# Antibody Fv design against a Sphingomonas ferredoxin family protein

The target is a ferredoxin family protein from Sphingomonas: MTDPNADQSAHRPIIDRNRCEGKAACVPACPWDALVVAPLPKVARQGLSLRGILKGYAHGWQQAVLVDPSACRGCRMCEAVCPEQAIYFLSDGGR

The starting Fv, numbered sequentially along each chain: VH: QVQLVQSGAEVKKPGASVKVSCKVSGYTSDERAIHWVRQAPGKGLEWMGGFYTYQDLPIYAQKFQGRVTMTEDTSTDTAYMELSSLRSEDTAVYYCATLLGREGPGRFLAPWGQGTLVTVSS VL: QSVVTQPPSVSAAPGQKVTISCSGSSSDFERQYVSWYQQLPGTAPKLLIYDNSNRESGIPDRFSGSKSGTSATLGITGLQTGDEADYYCGTKERGTGYVVFGGGTKLTVL

In silico complex, binder last:
Amino acid sequence: MTDPNADQSAHRPIIDRNRCEGKAACVPACPWDALVVAPLPKVARQGLSLRGILKGYAHGWQQAVLVDPSACRGCRMCEAVCPEQAIYFLSDGGR
Amino acid sequence: QVQLVQSGAEVKKPGASVKVSCKVSGYTSDERAIHWVRQAPGKGLEWMGGFYTYQDLPIYAQKFQGRVTMTEDTSTDTAYMELSSLRSEDTAVYYCATLLGREGPGRFLAPWGQGTLVTVSS
Amino acid sequence: QSVVTQPPSVSAAPGQKVTISCSGSSSDFERQYVSWYQQLPGTAPKLLIYDNSNRESGIPDRFSGSKSGTSATLGITGLQTGDEADYYCGTKERGTGYVVFGGGTKLTVL
């Protein structure tokens, strides 16, 4: 429960839902197992661009999802391996 | 200290549904995940699914996809598991447990609720 | 979905040592972390070991865990009649959010 690195939430990946196709290279690359592949919920599909909607129909709405944010250490490996360049960070902190 | 307290035993007929509650007490964050595990009499532990609170995301074992719904009411810190279309084979003790981690990369289930016996009989 | 295999039963006399194995069918098992649970009759499971080898608080040091390749092992030395229980290994499958348990091992102390 007491994790001195818990305040690193700002160094967590953000997944661009219009670019992510659920190819999941980022998921096995995460050394902390913080990501899963899961279908995008219908509510979240409402915010997609037309191209994002077409990709969703083509790929079964699969996305990388950060389900365990406390596991993330900000290493940015997921960003580096993403073939669609769908992952970014709001800060330069994640080494 | 985190504690999980489950609702009481239930008796159901085939075809009915059951909804088991799991009250989480003690300090927790929305980065928790409550998992549900059942155990039929004389059998081993069977993982049913988990609810990842941060993403409001249930993840279900394939066996239960379509019959199970896992939710959480964050205003009361209560997780729910609902299993529909009950059969006699669903007679089991149903446990909730927290997916927890420490300094290492591993995750494990602790603490566990006390269990809720659900009996399905005609 | 992955499978984790345990022997269905093991037995040994009081004071002796026993080991319980846990084998994963997936190549990803080598990168996963194993936890061990004790279930006494009529009770909820209790965490013994996490992260392959770390004992939970309050667990005696005669319980130990190790992992090598696709196999993990729970060791119990100085067996007592109170150790008679079912033992489960568990792991979180990488990338799916699934938790996987072995089938369980019944320990009998003769």

All structures and binding outcomes here are computed predictions, not measurements.

## VH I59F and VL R94K

With VH I59F and VL R94K, the binder is predicted to hold the target far less firmly than the starting design does. VL R94, in CDR-L3, hydrogen bonds to the backbone of target P28 and C30 and rests against D33, while VH I59, in CDR-H2, only grazes V36. The candidate has no reliable pose. Lysine keeps the charge but offers fewer hydrogen-bond donors, which may matter, though the larger phenylalanine could also be responsible.

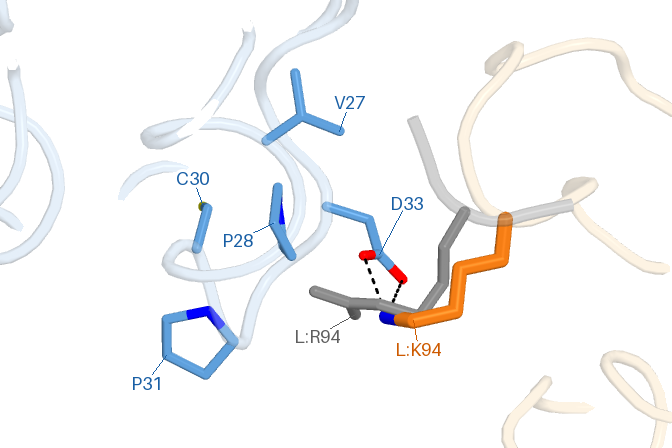
VL R94K, old side chain gray and new orange, with target residues including P28, C30 and D33 in blue. These views use one predicted model apiece and draw its polar contacts as dashes; the discussion ignores those that don't recur across predictions.

## VL G95R

VL G95R greatly weakens predicted binding. The backbone of this CDR-L3 glycine hydrogen bonds to target D33 and to the backbone of V37. With arginine, the model cannot place the binder confidently. Such a close main-chain approach probably leaves little room for a side chain.

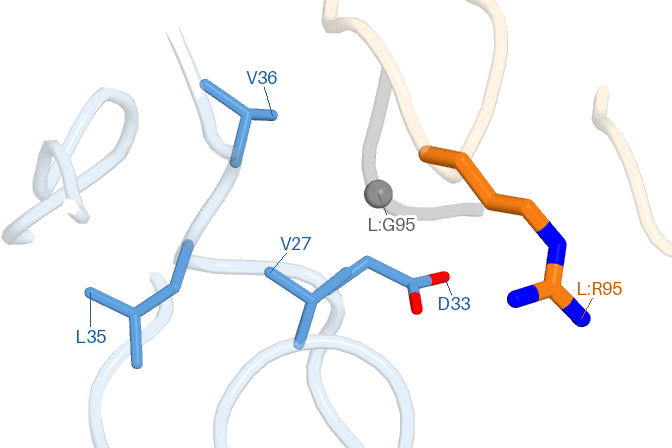
VL G95R beside target V27, D33, L35 and V36.

## VH Q55E and G101R

The VH Q55E and G101R variant is predicted to engage the target more strongly than the starting design. In CDR-H3, G101 has no steady contact, whereas R101 forms a salt bridge with target D68, hydrogen bonds to S70 and packs against A71, despite the like charge of R73 nearby. In CDR-H2, Q55 touches target V65, L66 and V67, but E55 keeps only V65. The arginine looks the likelier source of the gain, although neither swap is tested alone. Both carry forward.

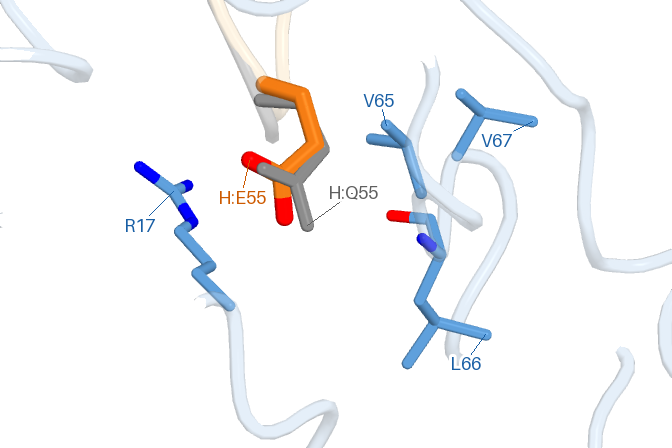
VH Q55E with target R17, V65, L66 and V67.

## VH Y52E, L57F, E103T and R107I

Per the model, VH Y52E, L57F, E103T and R107I together probably lower affinity sharply. Y52 and L57 cover target V67, A38 and V65, and E103 just brushes W32. R107 pairs with target D68 and hydrogen bonds to the backbone of W32 and D33. No dependable pose emerges. Putting a charge against valine and removing a salt bridge are both plausible costs.

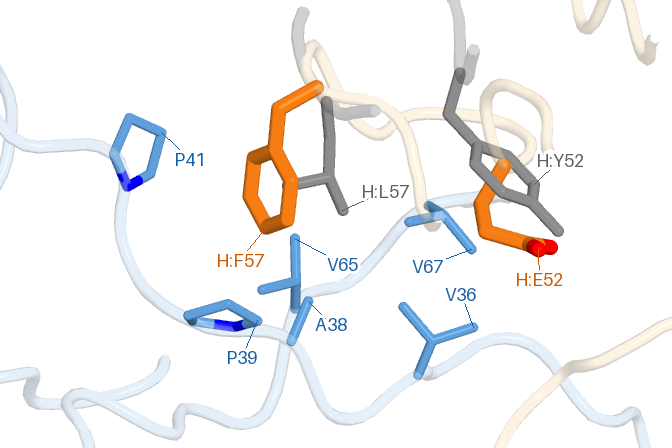
VH L57F and Y52E laid onto the earlier pose, near target A38, V65 and V67.

## VH Y52H, E55W, R101Y and VL K92N

For VH Y52H, E55W and R101Y with VL K92N, the computed verdict is a badly impaired binder. The swaps remove the charges that pair VH R101 with target D68 and VL K92 with D33, and alter the side chains lying on V65 and V67. The resulting pose is too uncertain to show which change matters.

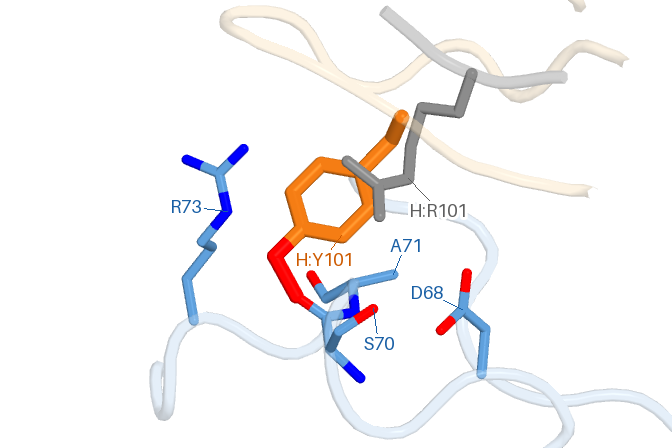
VH R101Y with target D68, S70, A71 and R73.

## VH E31I and Y54I

With VH E31I and Y54I, the modelled hold on the target is far weaker. Both original residues lie against target P69, and E31, in CDR-H1, also hydrogen bonds to S70. The candidate finds no convincing placement. Isoleucine has neither a polar tip nor a flat ring to lay against proline, and either loss might contribute.

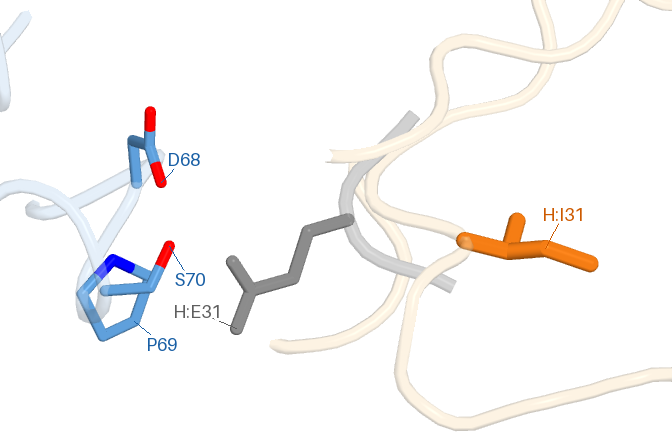
VH E31I near target D68, P69 and S70.

## VH R101Y and R107L

VH R101Y and R107L weaken predicted binding. Both arginines form salt bridges with target D68, and neither replacement keeps a steady contact. The pose shifts, bringing VH E31 against target R12 and VH Y54 against L66, apparently without making up the loss. This suggests that D68 wants a positive partner in CDR-H3.

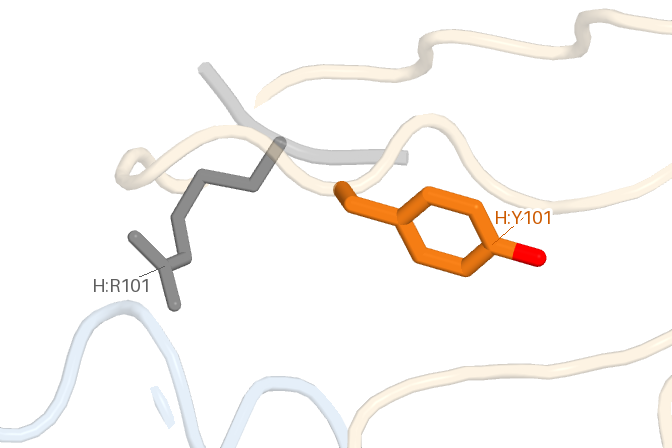
VH R101Y, with the old binder laid onto the new pose and no target residue close enough to draw.

## VL K92E

The VL K92E variant is predicted to engage the target more strongly than the best design so far. K92 has a salt bridge with target D33, while E92 makes no lasting contact, so the local change does not explain the gain. The binder repositions instead. VH E31 and Y54 now meet target R12, and E31 leaves the like-charged D68, giving up its hydrogen bonds to S70. In this pose VL R94 pairs with target D33, and VH E55 with R17. Losing a salt bridge may pay if the whole interface settles better. The swap is kept.

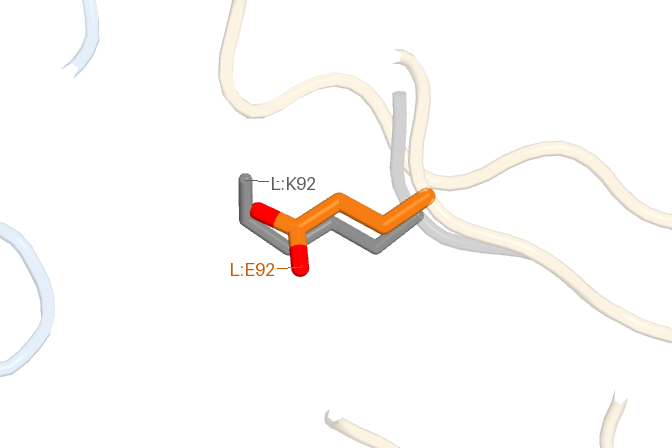
VL K92E, with the old binder laid onto the new pose and no target residue within drawing range.

## VH L57R and VL R94Y

Per the model, VH L57R with VL R94Y probably lowers affinity a great deal. L57 now sits against target L40 and P41, a nonpolar patch that seems ill suited to arginine, and tyrosine cannot reproduce the salt bridge from R94 to D33. The model offers no trustworthy complex.

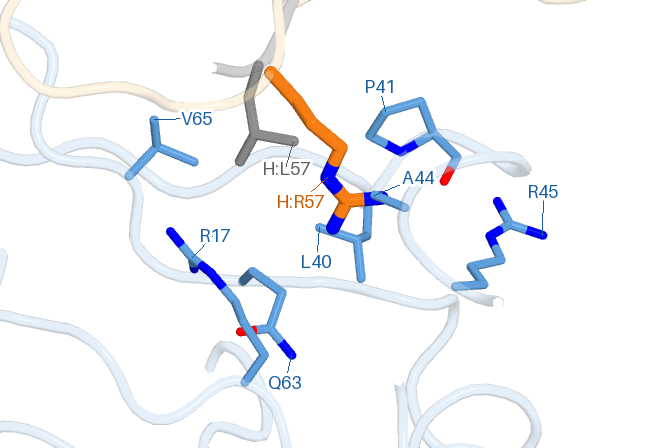
VH L57R laid onto the earlier pose, near target L40, P41 and R45.

## VH Y54S, E55P, R101Y and VL G97A

VH Y54S, E55P and R101Y with VL G97A give a severely impaired binder in the prediction. Serine removes the ring lying against target R12, L66 and P69, while proline and tyrosine remove the charges paired with R17 and D68. VL G97 has only a glancing contact with target V36. No pose is credible, and the losses cannot be separated.

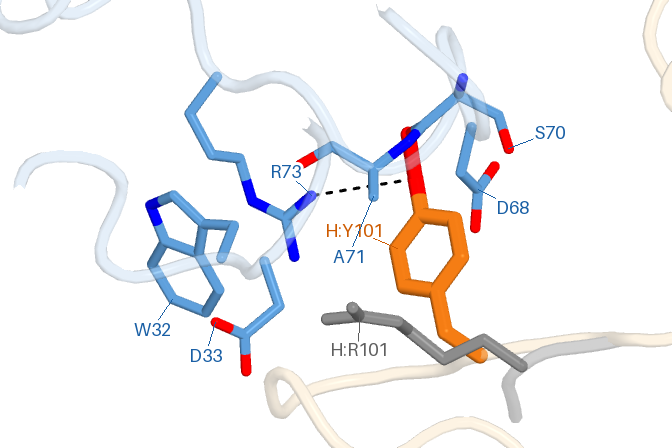
VH R101Y with target W32, D33 and D68.

## VH P58I

With VH P58I, the binder is expected to hold the target much less firmly. P58 packs against target P41, and the isoleucine candidate cannot be positioned reliably. Since both side chains are nonpolar, the proline's shape or its restraint of the CDR-H2 backbone is probably what matters.

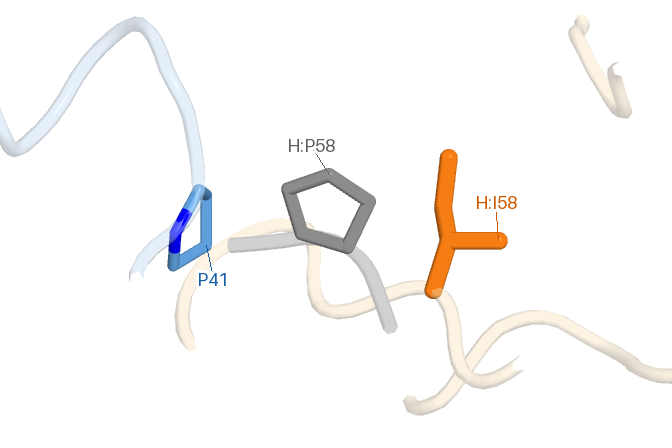
VH P58I beside target P41.

## VH T53S

VH T53S leaves predicted binding about unchanged. Neither side chain steadily touches the target. A few contacts appear elsewhere, including a hydrogen bond from VH Y54 to the backbone of target P13, but bring no clear benefit. The best design so far keeps threonine.

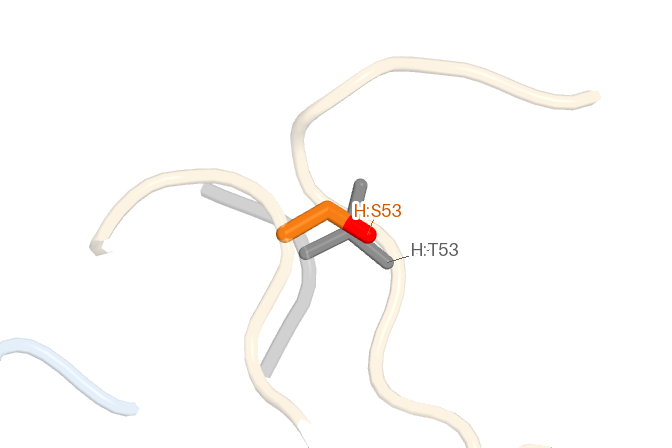
VH T53S, with no target residue near enough to show.

## VH Y54W, E55Y, P58I and VL G95W

The variant with VH Y54W, E55Y, P58I and VL G95W is predicted to engage the target far less strongly than the best design so far. It gives up the charge facing target R17, enlarges the ring at P69 and adds bulk where VL G95 meets the V37 backbone. Its placement is unresolved. P58I is already costly alone, so this says little about the other swaps.

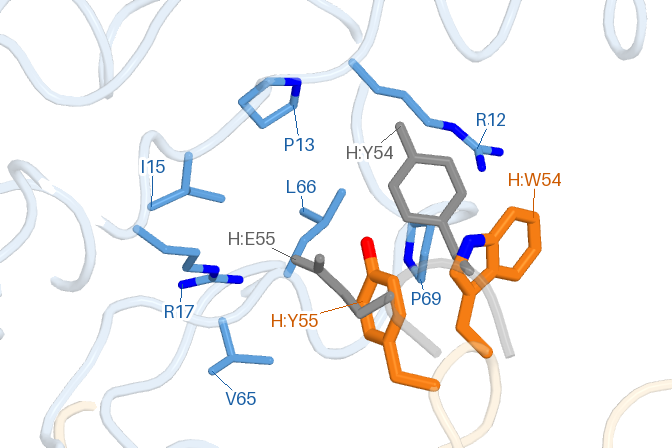
VH E55Y and Y54W with target R12, R17, L66 and P69.

## VH E31K, T53S, L100E and VL N54K

Per the model, VH E31K, T53S and L100E with VL N54K probably boost affinity. E31 has a salt bridge with target R12. K31 instead pairs with target D7 and hydrogen bonds to the backbone of S9 and H11, while still touching P69. It sits near the like charge of R12, but neighboring VH D30 now takes over that salt bridge. The other swapped residues make no steady target contact. K31 is thus the likeliest contributor, though it is not isolated. All four swaps carry forward.

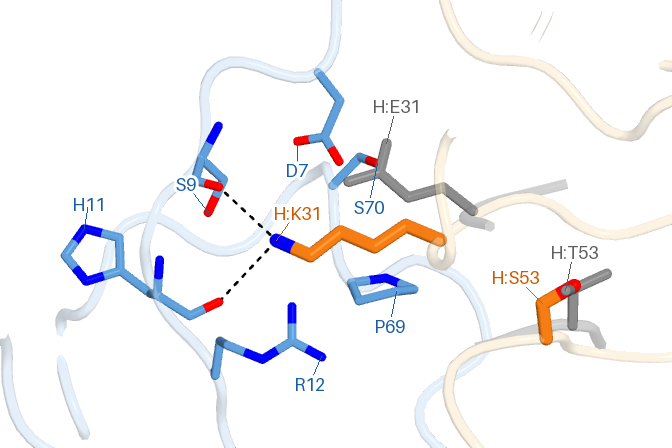
VH E31K and T53S with target D7, S9, H11 and R12.

## VH Y52H, Y54I, I59Q and VL G95P

For VH Y52H, Y54I and I59Q with VL G95P, the predicted verdict is a heavily impaired binder. The VH swaps disturb packing against target V67, P69, A38 and V65. At VL 95, proline removes the backbone NH and restricts the loop where it meets target V37. Any of these could explain why the model settles on no reliable pose.

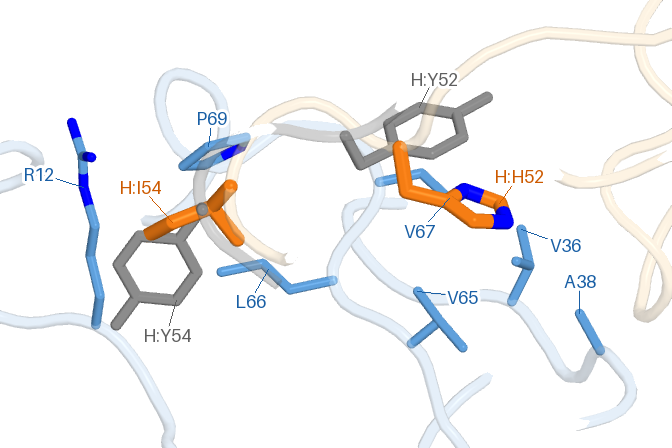
VH Y54I and Y52H with target R12, L66, V67 and P69.

## What this target wants from a binder

The best design overall carries VH E31K, T53S, Q55E, L100E and G101R, with VL N54K and K92E. It has a confidently modelled interface and is predicted to bind far better than the start.

Its sequence: VH: QVQLVQSGAEVKKPGASVKVSCKVSGYTSDKRAIHWVRQAPGKGLEWMGGFYSYEDLPIYAQKFQGRVTMTEDTSTDTAYMELSSLRSEDTAVYYCATLERREGPGRFLAPWGQGTLVTVSS VL: QSVVTQPPSVSAAPGQKVTISCSGSSSDFERQYVSWYQQLPGTAPKLLIYDNSKRESGIPDRFSGSKSGTSATLGITGLQTGDEADYYCGTEERGTGYVVFGGGTKLTVL

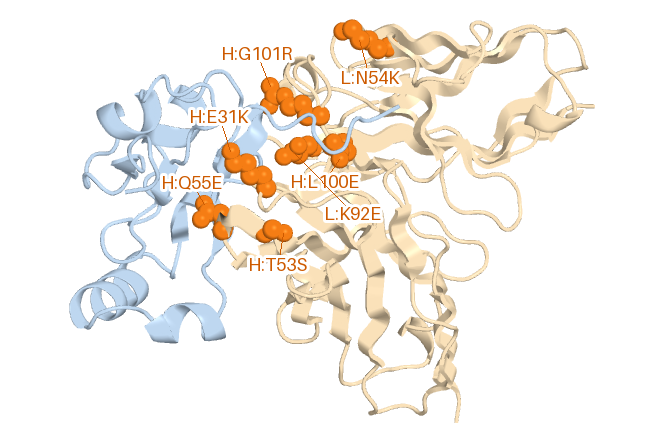
The final complex, target pale blue and binder pale orange, with side chains that differ from the start as orange spheres.

The predictions favor a CDR-H2 that covers the target's nonpolar surface: tyrosines at VH 52 and 54 against V67, L66 and P69, leucine and proline at VH 57 and 58 against L40 and P41, and isoleucine at VH 59 against A38 and V65. Around this, they favor matched charges. VH R101 and R107 face target D68, VL R94 faces D33, and VH K31 faces D7, while VH D30 and E55 meet R12 and R17. At VL 92, glutamate is preferred to lysine even without a direct contact.

They argue against replacing VH P58, adding a side chain at VL G95, or removing both CDR-H3 arginines that meet target D68. Those warnings have the most direct support, since most other positions change only in larger or mixed combinations.